Interviewer: The target is a MoaF-like domain-containing protein from Conidiobolus coronatus: MKYFLTILFATIFGLSTTVSARLTTNPLIGKTLKFSYPKEGYEYISKYLNETHLEWKILKTPDNQPVRTGTEAYTFRKIAKNIYFISWSEANGTDVIHIIDMNESKIFAHITFKDEQNPDGRRKKLNREGFVIDQT

The starting binder is a nanobody, numbered sequentially along its chain: EVQLVESGGGLVQAGGSLRLSCVASGINIAGLALAWYRQPPGNERDWVATIFKRNKFYADSVKGRFTVSRDNAKNTLYLQMNSLEPEDTATYYCWDKINGIWGQGTLVTVSS

The predicted pose of the binder on its target:
């Protein structure tokens, strides 16, 4: 019943093993991917900085808006061989899900945001399909 | 120097079909993102279709009627246009998205 010794040993041991395993499972880290959505006329670049953060940059909009960038905390999951789920929430209340299929160089984006005309109702959503070019 | 040359335009009756070709020279089209645009008389240039690897994307107005494809051995991009409507009347351009190169255009006229 030596309360402080038990806590120290368990914490240190488990943390080290978990971190090591996660670093080998996200192959996007260090990559720069360009996403092109031909129907909507958007182009974005994303850089996966580490296990927790990505940086994005708008390259093209259909209305020639100014170039913008952002840094987001993302969640990563491998859902099949060379197919990845990426998600994050932006400070403006936009939520983004990417499914990236590197086998087919394809991206699906699911984006949700507040419906200003019906704020107590369902969120608005967009689904985009495009392609991905590895620019690393 | 890179060139894109469209051909296959012409006059066709509504309900008919045409196949447009865009032959590239000075560059290998394999691995490029290639597109078709069209400019109706007196209007702005509109996106029609894009191909990258096996991915194909279409404007809603042509989906199900038009098919984009390419033949890498012939260095040629194609647009198969079926069930043509008078609203499809335009000059059609091919575009190399990577290098920013346009073709000269080919006129398609769809009559009633």
């Amino acid at each position: 019943m030596k309360y402080f010794l038990t806590i120290l040993f368990a914490t240190i041991f488990g943390l080290s093993t978990t971190v090591s395993a996660r670093l080998t499972t996200n192959p996007l880290i260090g990559k720069t991917l360009k996403f092109s959505y031909p129907k909507e006329g958007y182009e974005y670049i994303s850089k996966y900085l580490n296990e927790t953060h990505l940086e994005w940059k708008i390259l093209k909009t259909p209305d020639n808006q100014p170039v913008r960038t952002g840094t987001e905390a993302y969640t990563f999951r491998k859902i099949a061989k060379n197919i990845y789920f990426i998600s994050w929430s932006e400070a403006n209340g936009t939520d983004v899900i990417h499914i990236i299929d590197m086998n087919e160089s394809k991206i699906f984006a699911h984006i949700t945001f507040k419906d200003e005309q019906n704020p107590d109702g369902r969120r608005k959503k967009l689904n985009r399909e495009g392609f991905v070019i590895d620019q690393t | 120097e890179v060139q894109l040359v469209e051909s296959g335009g012409g006059l066709v009756q509504a309900g008919g079909s045409l196949r447009l070709s865009c032959v590239a020279s000075g560059i290998n089209i394999a691995g490029l993102a290639l597109a078709w645009y069209r400019q109706p008389p007196g209007n702005e240039r509109d996106w029609v279709a894009t191909i990258f690897k096996r991915n194909k994307f279409y404007a809603d107005s042509v989906k199900g009627r038009f098919t984009v494809s390419r033949d890498n051995a012939k260095n040629t991009l194609y647009l198969q246009m079926n069930s043509l409507e008078p609203e499809d009347t335009a000059t059609y351009y091919c575009w190399d998205k990577i290098n920013g190169i346009w073709g000269q255009g080919t006129l398609v006229t769809v009559s009633s």

Where do they meet?

Designer: On target strands carrying Glu43, Lys60, Ser105, Lys106, Phe131 and Ile133, and loops carrying Pro38, Lys39 and Glu104. Every structure and binding outcome here is computed, not measured. The starting nanobody is the reference until a mutant beats it.

Interviewer: Arg54, in the binder's CDR2, forms a salt bridge with the target's Glu104. True or false: R54N would boost affinity.

Designer: False; predicted affinity falls sharply, and no reliable pose emerges. Asparagine is shorter and neutral, so losing the charge pair is the likely cause.

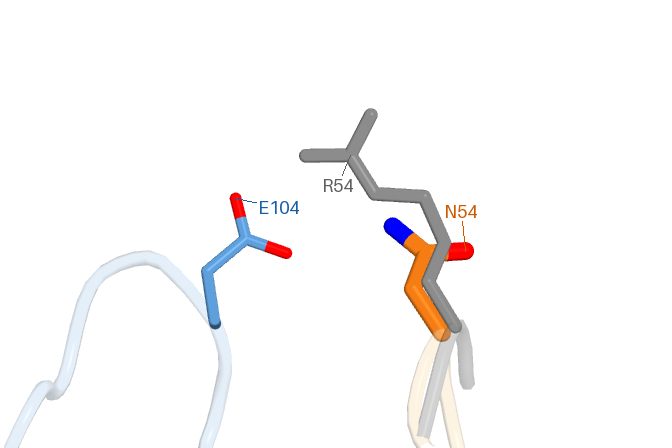
R54N near Glu104, overlaid on the reference pose, with the old side chain gray, the new one orange and target residues blue. Only one of the repeated predictions is pictured each time, with dashes for its possible hydrogen bonds; the text goes by what most predictions agree on, which may be fewer bonds.

Interviewer: Also in CDR2, Phe52 rests on the target's Phe131 and Ile133, Asn55 hydrogen-bonds to the backbone of Glu104 and Ser105, and Phe57 covers Pro38, Gly130 and Phe131. Does F52Y/N55S/F57V make the binder stickier?

Designer: No, it is predicted to be far less sticky, with no dependable placement. Valine may cover too little of that surface, but the three swaps share the result.

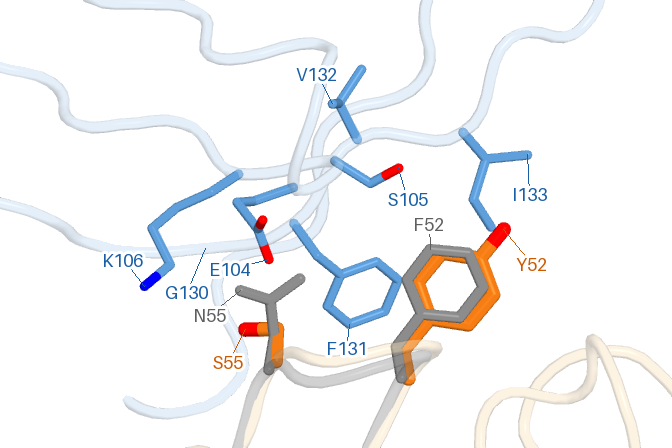
F52Y and N55S overlaid on the reference pose, near target Glu104, Ser105, Phe131 and Ile133.

Interviewer: Is F52E, replacing just that ring on Phe131 and Ile133, a gain-of-affinity swap?

Designer: No, it greatly reduces modelled affinity and leaves the pose uncertain. Glutamate probably pays to shed water against a greasy patch that offers no opposite charge.

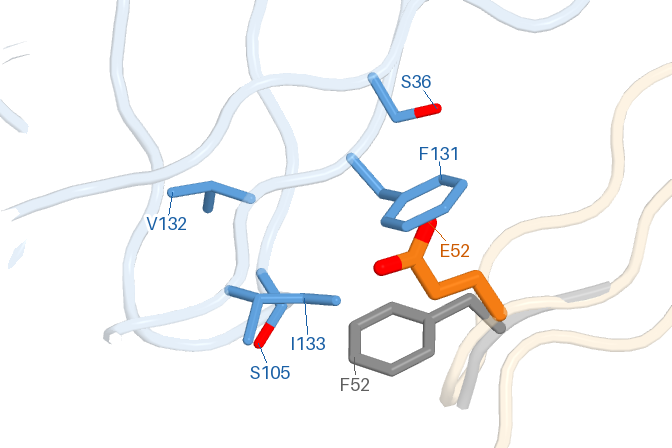
F52E overlaid on the reference pose, near target Phe131 and Ile133.

Interviewer: F52E/R54M/F57V changes both of those rings and the arginine paired with Glu104. Does it bind more or less avidly?

Designer: Much less avidly, the prediction suggests, with no convincing pose. F52E is damaging alone, so this says little about the other swaps.

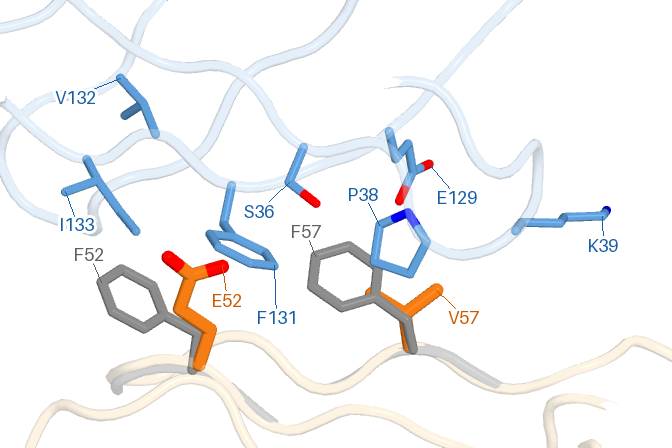
F57V and F52E overlaid on the reference pose, near target Pro38, Phe131 and Ile133.

Interviewer: Ala33, in CDR1, touches the target's Phe131, as Phe52 does, while Asn55 holds the target backbone. True or false: A33P/F52Y/N55L would raise affinity.

Designer: True, predicted affinity goes up, and this becomes the reference. Pro33 stays on Phe131, and Tyr52 on Phe131 and Ile133. Leu55 gives up the backbone hydrogen bonding to lie against Lys106 and Phe131, while the binder's Lys97 now presses on Glu43. More nonpolar cover around Phe131 plausibly helps, though no one swap can take the credit.

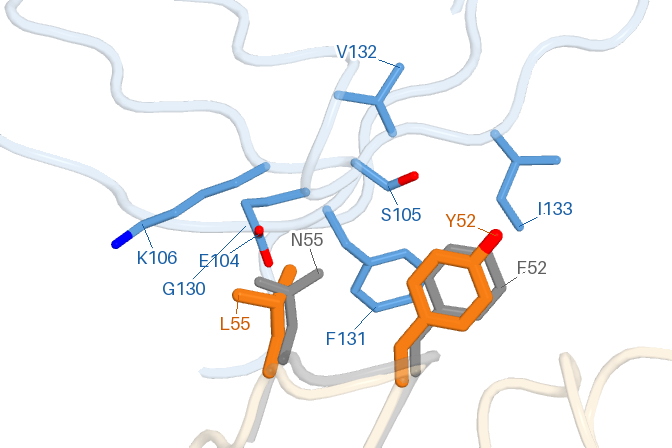
N55L and F52Y beside target Ser105, Lys106, Phe131 and Ile133.

Interviewer: The binder's Lys53, in CDR2, hydrogen-bonds to Ser105. Leu55 lies on Lys106 and Phe131, and CDR3's Lys97 touches Glu43 near the target's Lys60. Does K53L/L55K/K97R make it stickier?

Designer: No, far less sticky in the model, which cannot settle on a pose. Leu53 has no side-chain hydrogen bond to offer, Lys55 could repel Lys106, and Arg97 keeps a positive charge near Lys60. Any of these might contribute.

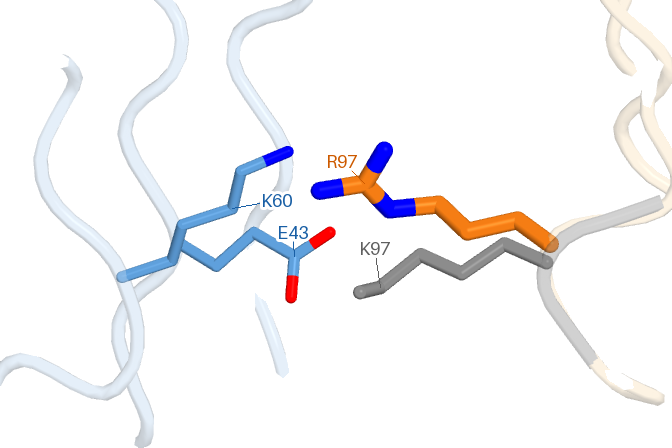
K97R overlaid on the reference pose, near target Glu43 and Lys60.

Interviewer: In this reference Tyr52 and Leu55 both meet Phe131, while Arg54 only grazes Glu104. Is Y52F/R54N/L55F a gain in affinity?

Designer: No, computed affinity drops steeply and the placement is unreliable. R54N is a suspect, given its effect alone, but Arg54's faint contact here doesn't explain so large a loss. A bulkier ring at 55 may also fit poorly.

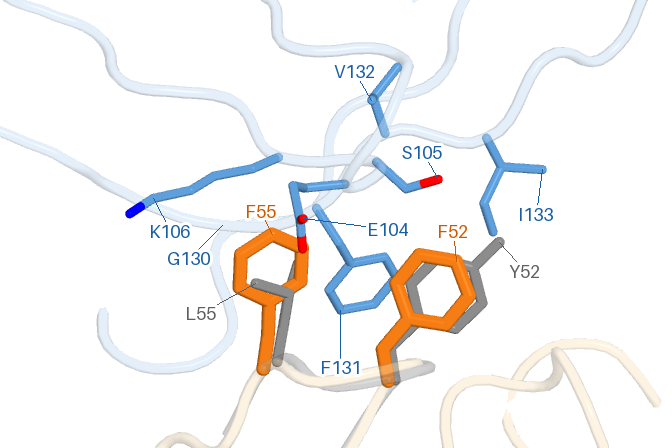
Y52F and L55F near target Lys106, Phe131 and Ile133.

Interviewer: Asn28, in CDR1, has no lasting contact with the target. After N28T, is binding more or less avid?

Designer: Apparently neither; predicted binding is about the same. Thr28 also stays clear of the target, which probably explains it. The reference keeps asparagine.

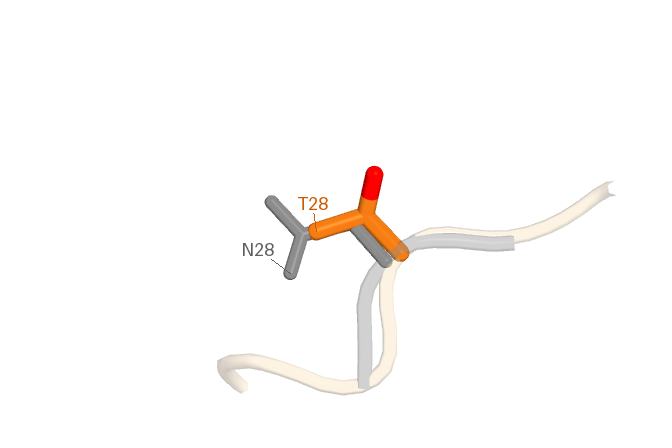
N28T, with no target residue close enough to show.

Interviewer: Back to Tyr52 on Phe131 and Ile133, Lys53 on Ser105, and Leu55 on Lys106 and Phe131. True or false: Y52F/K53L/L55S would boost affinity.

Designer: False; modelled affinity goes down a long way, without a trustworthy pose. Losing Lys53's hydrogen bond, Leu55's nonpolar bulk or both could be responsible. The two K53L mutants each change 55 too, so those effects remain tangled.

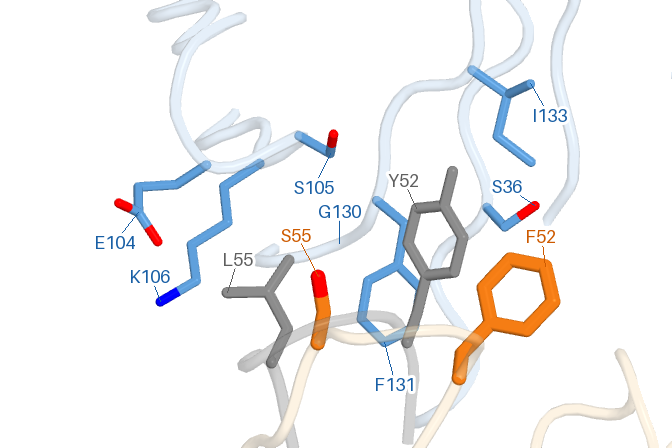
Y52F and L55S near target Ser105, Lys106, Phe131 and Ile133.

Interviewer: Does Y52T alone, at the ring resting on Phe131 and Ile133, make the binder stickier?

Designer: No, it is expected to be much less sticky, and the pose is unresolved. Threonine keeps a hydroxyl but is probably too small to span those two side chains. Together with F52E, this points to a need for the ring.

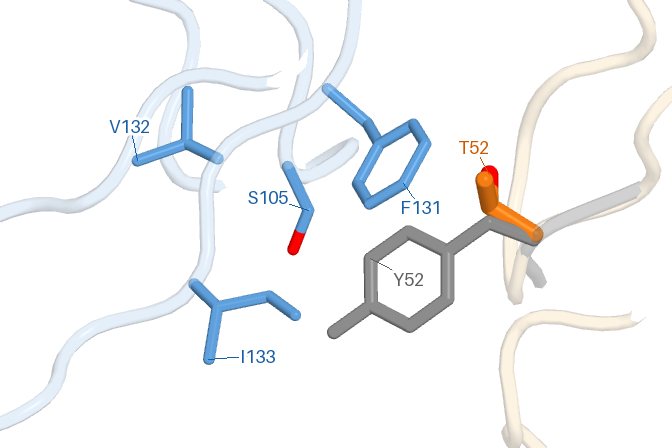
Y52T overlaid on the reference pose, near target Ser105, Phe131 and Ile133.

Interviewer: Ala30, in CDR1, makes no steady contact. Is A30E a gain-of-affinity swap?

Designer: No, predicted affinity is essentially unchanged, and the reference stands. Glu30 finds no regular partner on the target, so its charge seems to matter little.

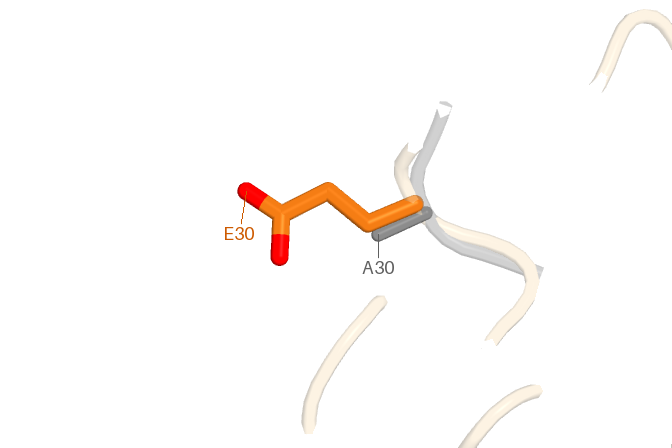
A30E, with no target residue near enough to draw.

Interviewer: Y52F by itself removes the hydroxyl from the ring on Phe131 and Ile133. More or less avid?

Designer: More avid, according to the prediction, and this is the new reference. Phe52 keeps those contacts and also meets Ser105. The ring may settle better without its hydroxyl. It also suggests that the other swaps drive the losses in the earlier mutants containing Y52F.

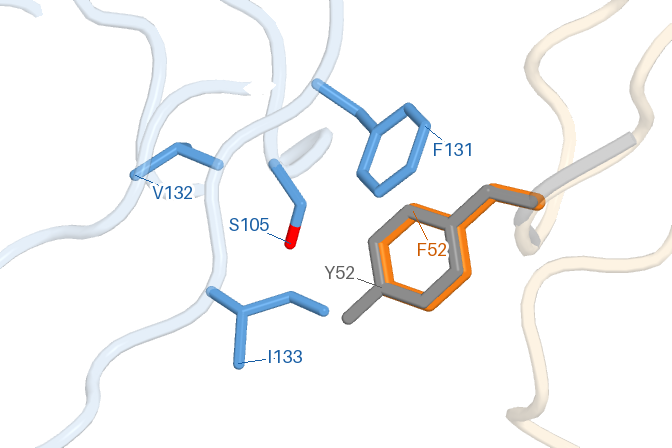
Y52F beside target Ser105, Phe131 and Ile133.

Interviewer: Ala30 is still free of the target, and Phe52 touches Ser105, Phe131 and Ile133. The binder's Lys97 forms a salt bridge with Glu43 but sits near Lys60. True or false: A30E/F52Y/K97Y would raise affinity.

Designer: True, computed affinity rises, and all three swaps enter the reference. Glu30 has no steady contact, Tyr52 touches the same residues as Phe52, and Tyr97 lies against Phe131. Aromatic packing and relief from repulsion by Lys60 may outweigh the lost salt bridge. K97Y is the likeliest source, since A30E alone looks neutral and the previous comparison favors phenylalanine at 52, but no mutant isolates it.

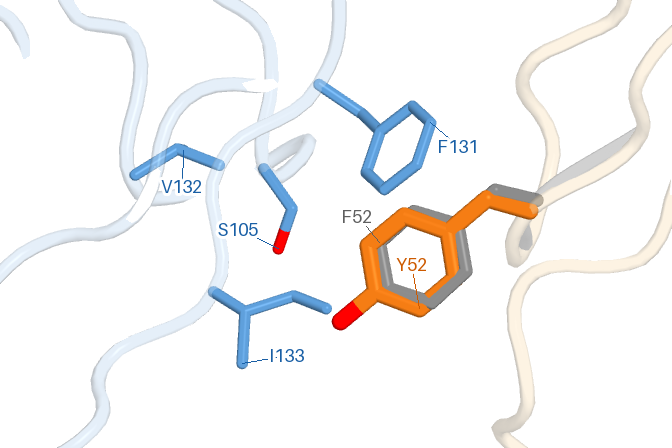
F52Y beside target Ser105, Phe131 and Ile133.

Interviewer: Now Pro33 touches Phe131 and Ile133, Arg54 pairs with Glu104, and Phe57 covers Pro38, Glu129, Gly130 and Phe131. Does P33S/R54T/F57Q make it stickier?

Designer: No, it is predicted to be far less sticky, and it sits in a different pose. Ser33 hydrogen-bonds to the target's His53, Gln57 meets the target's Leu49, and Thr54 holds nothing consistently. Removing nonpolar packing and the salt bridge together probably leaves too little to anchor the original site.

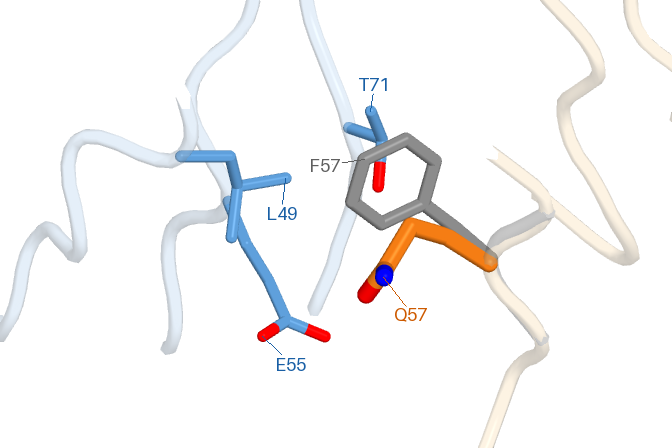
F57Q with the old binder overlaid on the new pose, near target Leu49, Glu55 and Thr71.

Interviewer: Pro33, Tyr52 and Tyr97 all touch the target's Phe131, the first two also reaching Ile133. Is P33E/Y52A/Y97F a gain in affinity?

Designer: No, it cuts predicted affinity heavily, and no firm pose appears. Ala52 lacks the ring and Glu33 brings a charge to the nonpolar patch; either might suffice. The milder Y97F cannot be judged separately.

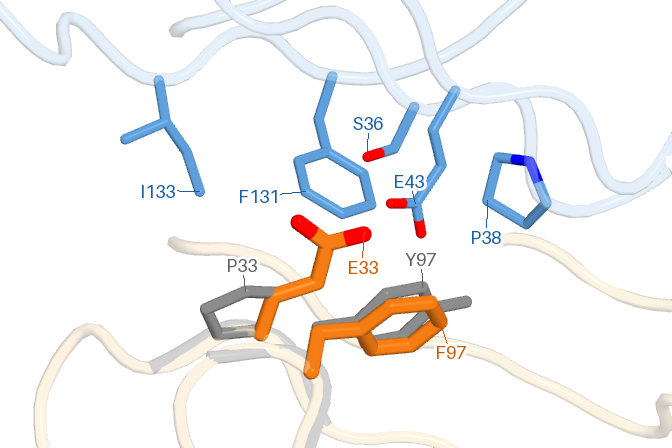
P33E and Y97F overlaid on the reference pose, near target Glu43, Phe131 and Ile133.

Interviewer: Which design comes out best overall?

Designer: The one carrying A30E/A33P/F52Y/N55L/K97Y relative to the start. It is predicted to bind far better than the starting nanobody, with a confidently modelled interface: EVQLVESGGGLVQAGGSLRLSCVASGINIEGLPLAWYRQPPGNERDWVATIYKRLKFYADSVKGRFTVSRDNAKNTLYLQMNSLEPEDTATYYCWDYINGIWGQGTLVTVSS

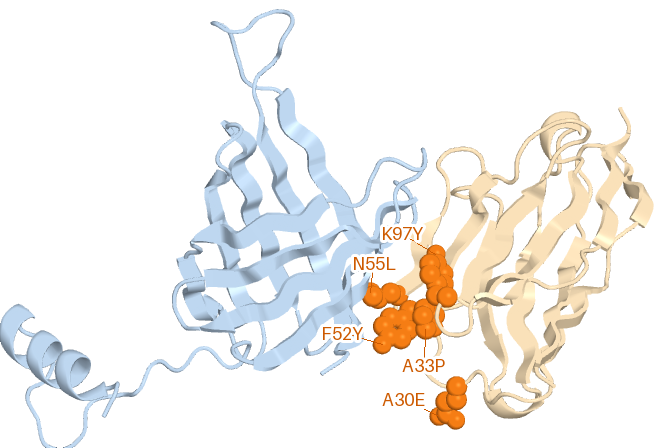
The final complex, with the target pale blue, the binder pale orange and side chains that differ from the start as orange spheres.

Interviewer: What does this target want from a binder?

Designer: The predictions favor nonpolar and aromatic side chains gathered around its Phe131, supplied by the binder's Pro33, Tyr52, Leu55, Phe57 and Tyr97. The evidence is clearest at 52, which wants a ring that also reaches Ile133. Phenylalanine wins the direct comparison there, although the best design has tyrosine. Support for the other four comes only from combined swaps.

Around that core, the favored design keeps Arg54 paired with the target's Glu104 and Lys53 hydrogen-bonded to Ser105. In the binder's framework, never varied here, Trp47 and Thr50 rest on the target's Pro38 and Asp60 pairs with its Lys39. Binder positions 28 and 30 tolerate the swaps tried. The predictions argue against a small or charged residue at 52, against giving up Arg54 and, less certainly, against small or polar replacements elsewhere around Phe131.